The surface this binder was placed against was a mixed one: a helix and a strand rich in acidic residues on one side, a greasy stretch with an exposed tryptophan and prolines in the middle, and a loop and the very end of the chain on the other side. It belonged to an N-acetyltransferase domain-containing protein from Maritalea; domains of this kind generally move an acetyl group from acetyl-coenzyme A onto another molecule. The binder was a nanobody, a single antibody domain that reaches its target mainly through three loops, CDR1, CDR2 and CDR3. Everything I say about who bound better was read off predicted structures; nobody measured any of it. Residue numbers simply count along each chain as shown.

Target sequence: MYSSEDTLNAIVDLDIALLKDHTEAAGDHFDRDSHRLALKERFESAEITTVWRDDRLIAYSFIWPKDDCWFVGGFAIHPKHRNAAIMGELMVQLLAHTKAGPARRVESNVYKTNQLSMDFHRKLGFEIIRENEKGVAFSQTIDVLKQHPIVRRAIKRVSRGEINGP
Starting nanobody sequence: QVQLQESGGGLVQAGGSLRLSCAASGYTFSIRIMGWYRQAPGKEREFVAAIIGRRGIWYADSVKGRFTISRDNAKNTVYLQMNSLKPEDTAVYYCAALDVRRGVELYWGQGTQVTVSS

This is the structural model for those sequences.
């Protein structure tokens, strides 16, 4: 089991590799120390989902309640592991956290310059509910997400012991 | 492998207050979400409040402004301060914990009775 500090450090390293260019292309400044502080604060108010392979963090997300939905931040997958199977594994674990409360929708904000994350949300059937110059707010119901073929295939793989649950 | 023990229930007059506690023991390493549900006679169990970490807090609409959930960050203990109690708050209150390590298991306590008389 990975410590909170080990997990935080692994997330920071993955985010630097994935998000720094997208954040700066959108006109925001990426600062490593500020990012680490924000993630540390997030650990105090959010549930954390991680996927690990060979002791390396390959995907993560944060999920927390916001208004009447579950909000997802920091949804990321290591470049060498960007496939539907890992996508599904992360989604199955993320959606399982929604058992802890009554909200029925999942929402997220994505920078428009993060084309991979934009494509990911569209592929999973998220709908755009807001858009500005820098980014898009996506929303979808938990029921629709659970029925998506990518998620359903990952559920079957967990039940067959081919991948672990959270 | 996780045991949840509620305490603090009892009989109280309408308008009164109670504070429930729930201590988690056993293999608690990965428990980050704890909360409270309740079940009145003849009704389904319903969500009351949950806390993620120390500050991610969520309430049912029916208890907002009257109930406060909090957590002792060192003790794996969650509290529910219940103020301005009403007869409709009468129920068995269950502590719940979500363990995210293996299959996302939801653990329940045995419950503590809260009775609010008019």
């Amino acid at each position: 089991m990975y410590s909170s500090e080990d997990t935080l450090n692994a997330i920071v390293d993955l985010d630097i590799a994935l998000l720094k260019d997208h954040t700066e292309a959108a006109g925001d400044h990426f600062d490593r120390d500020s990012h680490r502080l924000a993630l540390k604060e997030r650990f105090e108010s959010a549930e954390i989902t991680t996927v690990w392979r060979d002791d390396r963090l390959i995907a993560y997300s944060f999920i927390w309640p916001k208004d009447d939905c579950w909000f997802v931040g920091g949804f990321a997958i290591h470049p060498k592991h960007r496939n539907a199977a890992i996508m599904g594994e992360l989604m199955v674990q993320l959606l399982a956290h929604t058992k802890a409360g009554p909200a029925r929708r999942v929402e997220s904000n994505v920078y428009k310059t993060n084309q991979l994350s934009m494509d990911f949300h569209r592929k999973l059937g998220f709908e755009i509910i807001r858009e500005n110059e820098k980014g898009v707010a996506f929303s979808q119901t938990i029921d629709v997400l659970k029925q998506h073929p990518i998620v359903r295939r990952a559920i079957k793989r967990v039940s067959r012991g081919e991948i672990n649950g959270p | 492998q996780v045991q949840l023990q509620e305490s603090g229930g009892g009989l109280v007059q309408a308008g009164g207050s109670l504070r429930l506690s729930c201590a988690a023991s056993g293999y608690t390493f990965s428990i980050r979400i704890m909360g409270w549900y309740r079940q009145a006679p003849g009704k389904e169990r319903e969500f009351v409040a949950a806390i993620i970490g120390r500050r991610g807090i969520w309430y049912a609409d029916s208890v907002k402004g009257r109930f406060t959930i909090s957590r002792d960050n060192a003790k794996n203990t969650v509290y529910l301060q219940m103020n301005s109690l009403k007869p409709e708050d009468t129920a068995v209150y269950y502590c719940a914990a979500l363990d995210v390590r293996r299959g996302v298991e939801l653990y329940w306590g045995q419950g503590t009775q809260v009775t609010v008389s008019s």

In the starting model, the binder's R32, R54 and R55 faced the target's acidic E47, E44 and E41. W58, in CDR2, lay over the target's P65, W70, P102 and A103. CDR3 ran across the target's A96 and H97 towards P166, with L98, V100 and V104 making contact. The starting design was our first parent sequence, and each trial made one replacement in whatever the parent was at that point.

The first trial was W58N, in CDR2. The tryptophan packed against the target's P65, W70, P102 and A103. It was binding to the target that we assessed for the W58N variant, and the variant was predicted to bind less strongly than the parent sequence. The parent therefore stayed as it was. The model gave no trustworthy placement for N58, so there were no new contacts to read. A likely reason is that asparagine, small and polar, could not replace the broad greasy face that tryptophan offered.

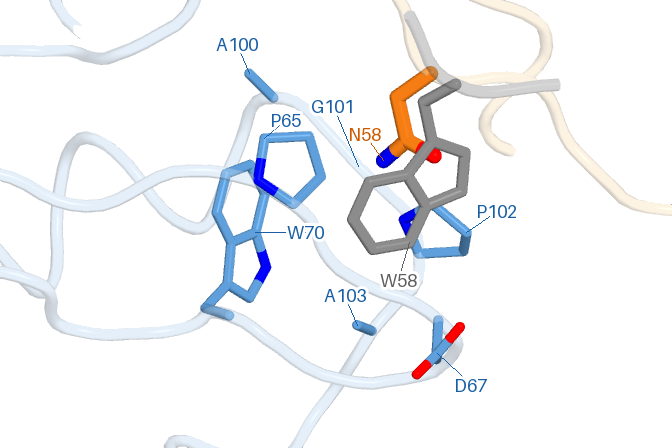
Close-up of W58N, with the old side chain in gray, the new one in orange and target residues P65, D67, W70, A100, G101, P102 and A103 in blue. Only one of the repeated predictions is pictured each time, with dashes for its possible hydrogen bonds; the text goes by what most predictions agree on, which may be fewer bonds.

The second trial was V104A, in CDR3. The valine packed on the target's A96 and P166. V104A was predicted to strengthen binding to the target, and it was carried forward into the parent sequence. A104 still touched A96 and P166, and its backbone now formed a hydrogen bond to the target's K99. Elsewhere, the binder's F29 lost its contact with M1, and I33 lost its contact with E47. Perhaps the smaller side chain let this part of the loop settle closer to the target.

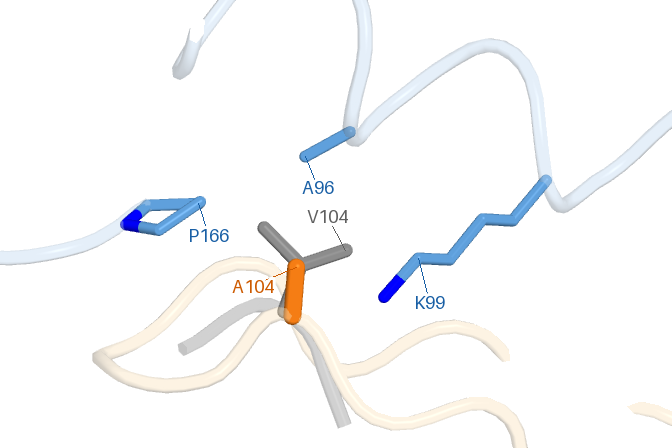
Close-up of V104A, with target residues A96, K99 and P166 drawn.

The third trial was L106W, near the end of CDR3. The leucine sat at the margin, only grazing the target's K99. The predicted verdict on L106W was greatly reduced binding, so the parent kept its leucine. W106 could not be placed with any confidence. My inference is that the much larger ring system found no room in a spot where the leucine had made little contact.

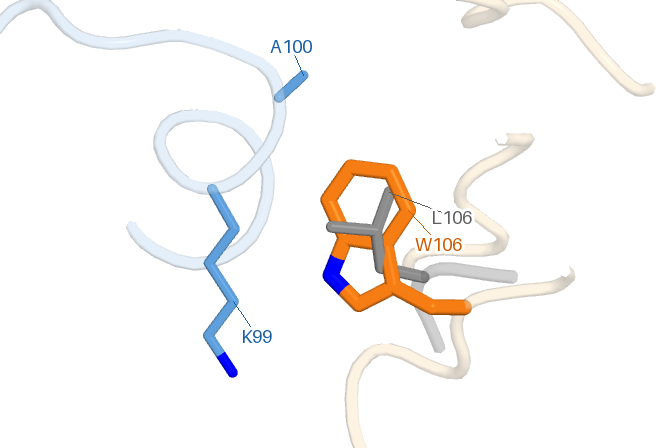
Close-up of L106W, with target residues K99 and A100 drawn.

The fourth trial was W58N again, now in the parent carrying A104. There the tryptophan packed on the target's P65, W70, G101, P102 and A103. Following W58N, the modelled binder–target complex showed badly impaired binding, and W58 was kept. Once more the asparagine had no dependable position. The earlier inference still fits: a small polar group was a poor stand-in for a large aromatic one.

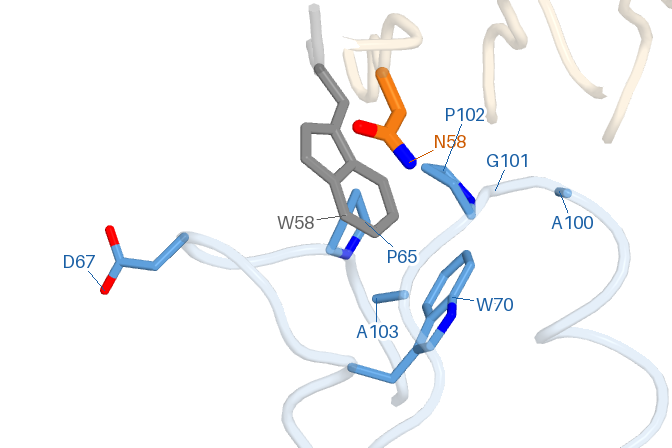
Close-up of W58N in the parent carrying A104, with target residues P65, D67, W70, A100, G101, P102 and A103 drawn.

The fifth trial was R32I, in CDR1. The arginine side chain formed a salt bridge with the target's E47 and hydrogen bonds to the backbone of F43 and A46. The R32I variant was expected to bind the target far less tightly than the parent sequence, which went on unchanged. I32 had no reliable pose. The probable reason is charge: isoleucine has none, and it cannot form hydrogen bonds through its side chain, so it could not answer E47.

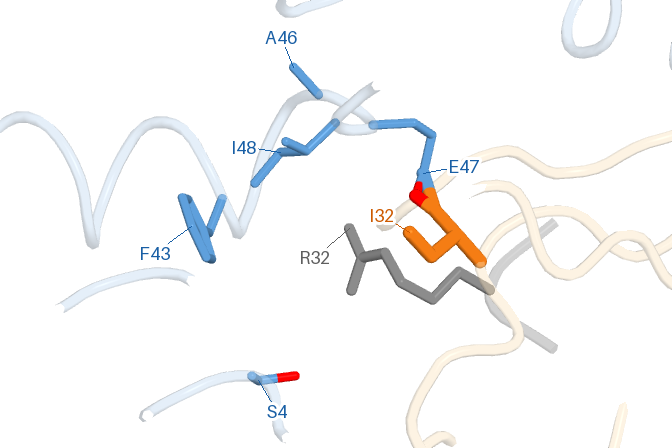
Close-up of R32I, with target residues S4, F43, A46, E47 and I48 drawn.

The sixth trial was E105D, in CDR3, at a residue with no steady contact to the target. It was again binding to the target that we assessed, and the E105D variant was predicted to bind about as strongly as the parent sequence. It was not carried forward. D105 made no steady contact either. Around it, I33 regained E47 while A104 lost its packing on A96 and P166. Since the charge was the same and the residue did not touch the target, a small effect seems reasonable.

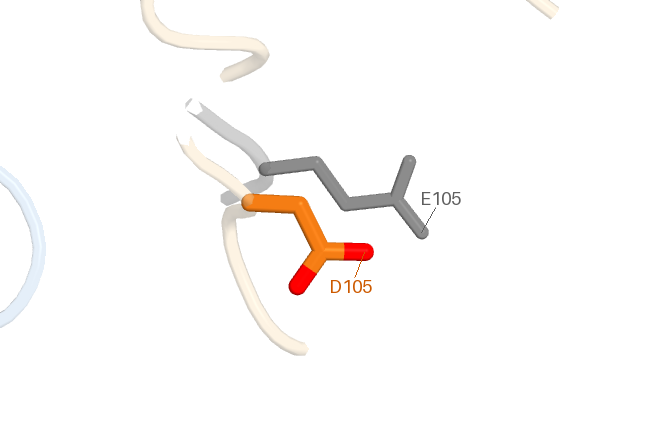
Close-up of E105D, where no target residue lies close enough to be drawn.

The seventh trial was L98I, at the start of CDR3. The leucine packed on the target's H97 and A100. L98I was predicted to weaken binding to the target, and L98 stayed. The new side chain had no confident placement. Leucine and isoleucine are equally greasy and nearly equal in size, so the contacts do not explain this result; a difference in side-chain shape is the most I would suggest.

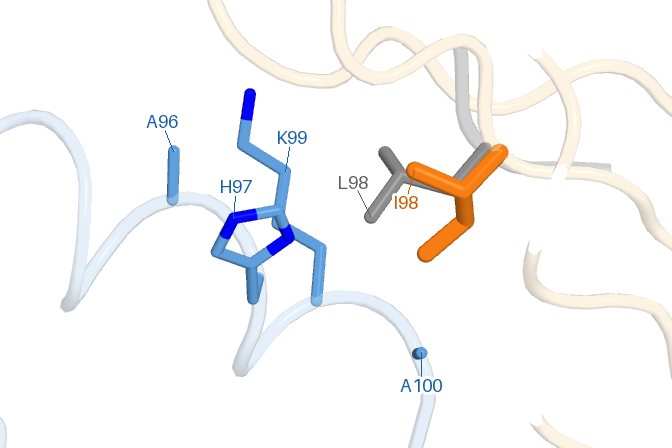
Close-up of L98I, with target residues A96, H97, K99 and A100 drawn.

The eighth trial was W58Y. The tryptophan was packed on the target's P65, W70, G101, P102 and A103, as before. The predicted verdict on W58Y was greatly reduced binding, and the parent retained W58. Y58 was not confidently placed. Tyrosine is aromatic too, so aromaticity alone was evidently not enough in the model; its smaller surface may have been the shortfall.

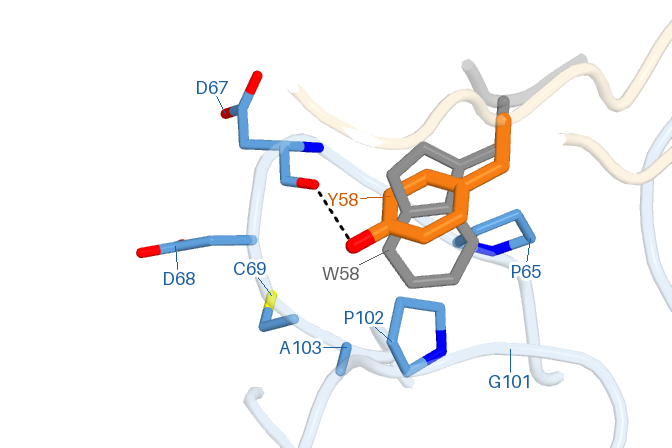
Close-up of W58Y, with target residues P65, D67, D68, C69, G101, P102 and A103 drawn.

The ninth trial was A104T, returning to the position where alanine had replaced valine. A104 packed on the target's A96 and P166, and its backbone was hydrogen-bonded to K99. Following A104T, the modelled complex showed impaired binding, and A104 remained in the parent. T104 kept the backbone hydrogen bond to K99 but lost the packing on A96 and P166. I33 picked up E47, while R55 no longer packed on E44. Threonine is bulkier and more polar than alanine, which may have suited this small, greasy contact poorly.

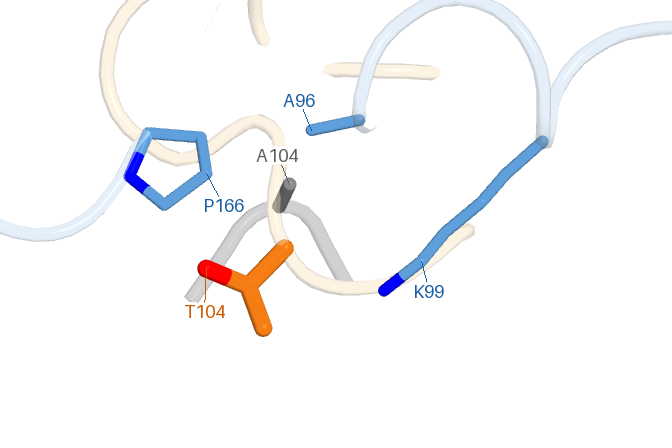
Close-up of A104T, with target residues A96, K99 and P166 drawn.

The tenth trial was R102W, in CDR3. Here the arginine met the target through its backbone, in a hydrogen bond with the backbone of P166. The R102W variant was expected to bind the target far less tightly than the parent sequence, so R102 was kept. W102 had no position we could trust. One possibility is that so large a side chain disturbed the loop and the backbone pairing with it.

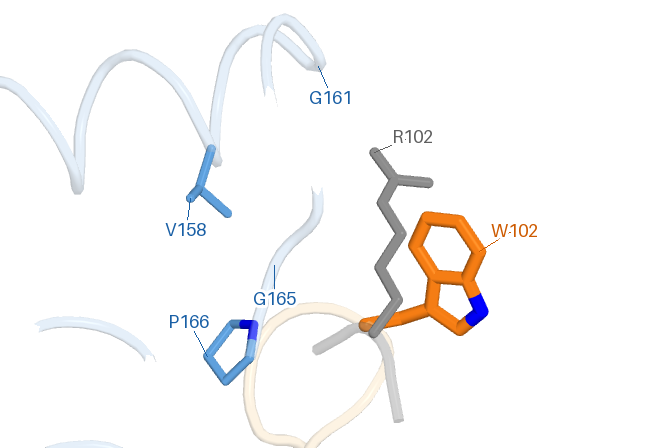
Close-up of R102W, with target residues V158, G161, G165 and P166 drawn.

The eleventh trial was R55Q, in CDR2. The arginine formed a salt bridge with the target's E41, packed on E44, and shared a backbone-to-backbone hydrogen bond with E44. When we assessed binding to the target for the R55Q variant, it was predicted to bind less strongly than the parent sequence, and R55 stayed. Q55 kept the backbone bond to E44, but the salt bridge and the packing were gone. I33 gained a contact with E47. Glutamine is polar but uncharged, so the loss of attraction to E41 is the likely reason.

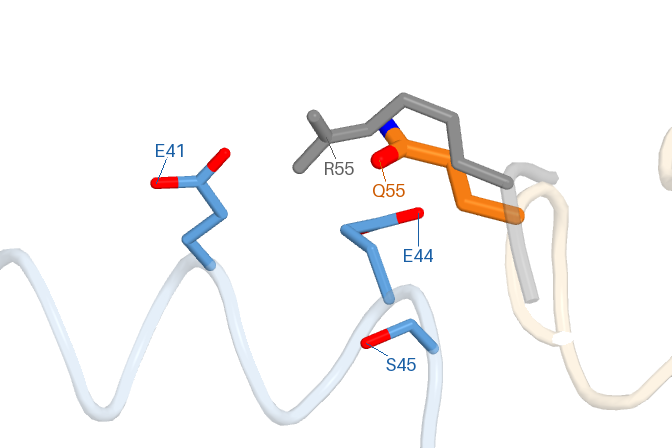
Close-up of R55Q, with target residues E41, E44 and S45 drawn.

The twelfth trial was R101T, in CDR3. The arginine packed on the target's M1. R101T was predicted to strengthen binding to the target, and T101 joined A104 in the parent sequence. The threonine itself made only a faint contact, with P166, while I52 in CDR2 gained packing on W70. These contacts do not really account for the result, and I would leave it at that.

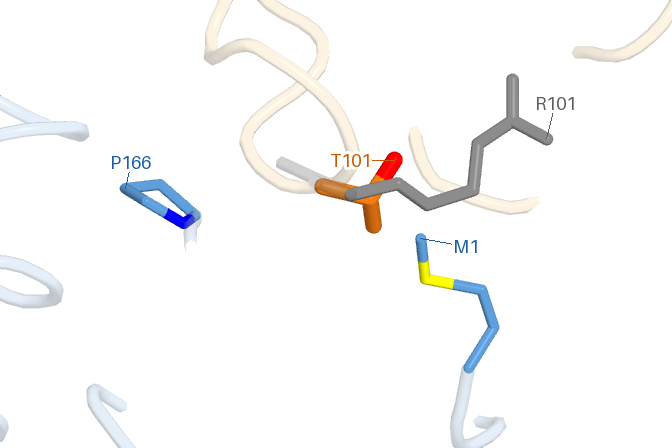
Close-up of R101T, with target residues M1 and P166 drawn.

The thirteenth trial was W58N once more, in the parent with A104 and T101. The tryptophan now packed on the target's P65, W70 and P102. The predicted verdict on W58N was greatly reduced binding, and W58 remained. N58 again had no settled pose. The change of background had not removed the apparent need for a large greasy surface here.

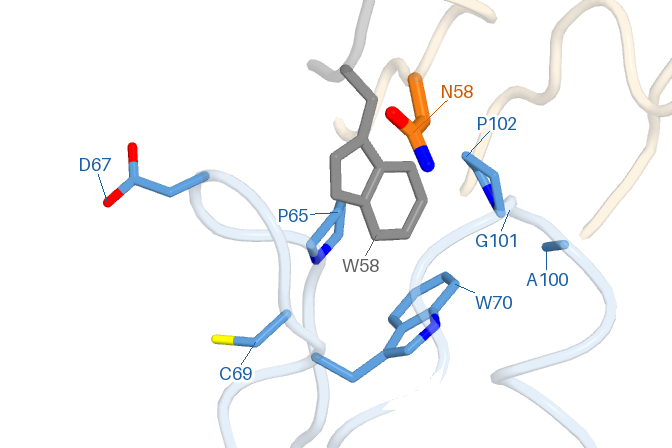
Close-up of W58N in the parent carrying A104 and T101, with target residues P65, D67, C69, W70, A100, G101 and P102 drawn.

The fourteenth trial was L98P. The leucine packed on the target's H97 and A100. Following L98P, the modelled complex showed impaired binding, and L98 was retained. P98 made only slight contact with H97. V100 lost its packing on H97, and G103 lost a backbone hydrogen bond with P166. On the other side of the ledger, Y37 gained a hydrogen bond to the backbone of K99, and L106 packed on K99. The weaker greasy contact at position 98 probably contributed.

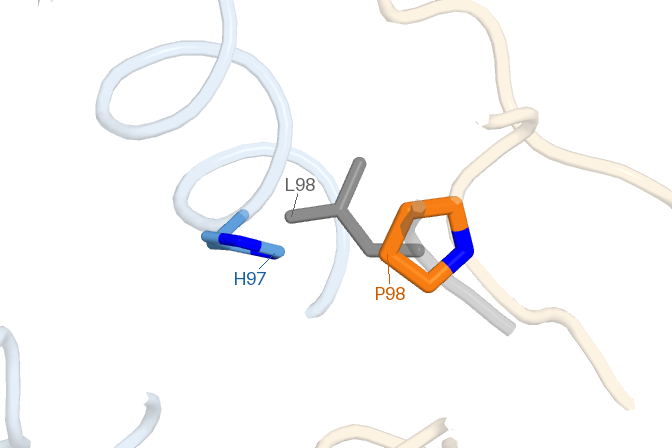
Close-up of L98P, with the old binder laid onto the new pose and target residue H97 drawn.

The fifteenth trial was I33F, in CDR1. The isoleucine packed on the target's A100. The I33F variant was expected to bind the target more tightly than the parent sequence, and F33 was carried forward. F33 packed on both A100 and G101, and R54 gained packing on E44. The larger aromatic side chain probably covered more of the target's loop.

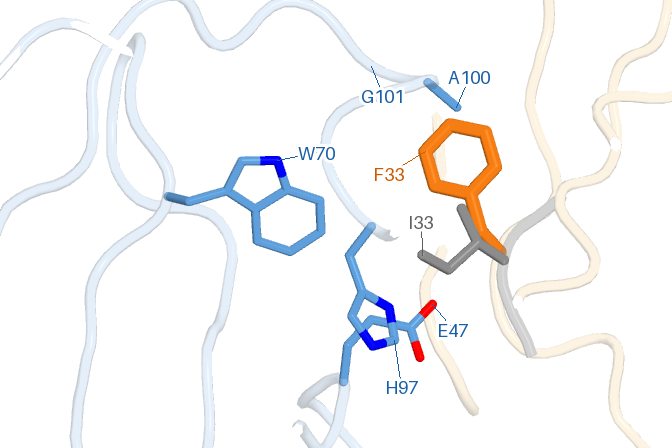
Close-up of I33F, with target residues E47, W70, H97, A100 and G101 drawn.

The sixteenth trial was L98W. The leucine packed on the target's H97 and A100. Binding to the target was assessed for the L98W variant as for the others, and it was predicted to bind far less strongly than the parent sequence, which kept L98. W98 did make contacts, with A96, K99 and A100, but not with H97. G103 lost its backbone hydrogen bond with P166, and A104 lost its packing there. The tryptophan was probably too large for this place and pushed neighbouring parts of the loop out of position.

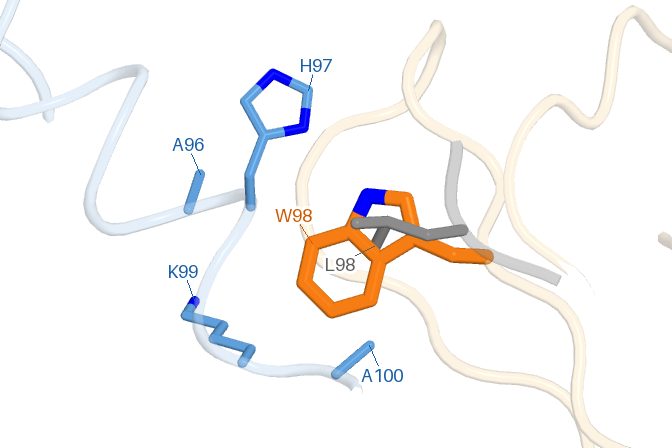
Close-up of L98W, with target residues A96, H97, K99 and A100 drawn.

That left the parent from the fifteenth trial as the best design overall: the starting nanobody with V104A, R101T and I33F. It was predicted to bind far better than the start, though the model of its interface was only moderately confident.

Best design sequence: QVQLQESGGGLVQAGGSLRLSCAASGYTFSIRFMGWYRQAPGKEREFVAAIIGRRGIWYADSVKGRFTISRDNAKNTVYLQMNSLKPEDTAVYYCAALDVTRGAELYWGQGTQVTVSS

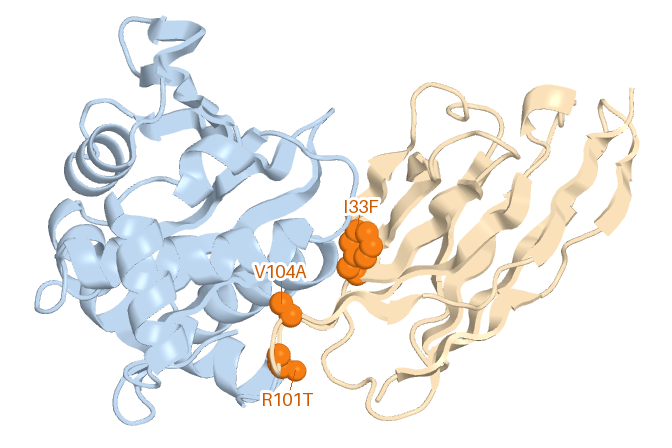
The whole final complex, with the target in pale blue, the binder in pale orange and the side chains that differ from the start as orange spheres.

So what does this target want from a binder? The predictions favor a large tryptophan at 58, over the target's P65, W70 and P102; asparagine and tyrosine both fell short. They favor a positive charge at 32, facing E47. Arginine was also preferred to glutamine at 55, although its salt bridge with E41 was absent from the final model, so that reason is less secure. R54 paired with E44 throughout, but was never varied.

In CDR3, leucine suited position 98 better than isoleucine, proline or tryptophan. Position 104 favored small alanine over valine and threonine, beside A96, K99 and P166. Threonine was preferred to arginine at 101, for reasons the contacts leave open, and phenylalanine to isoleucine at 33, against A100 and G101. The things to avoid are small or polar stand-ins for W58, loss of charge at 32, and tryptophan at 98, 102 or 106. Position 105 tolerated aspartate in place of glutamate, and looks like a poor place to seek gains by so mild a change.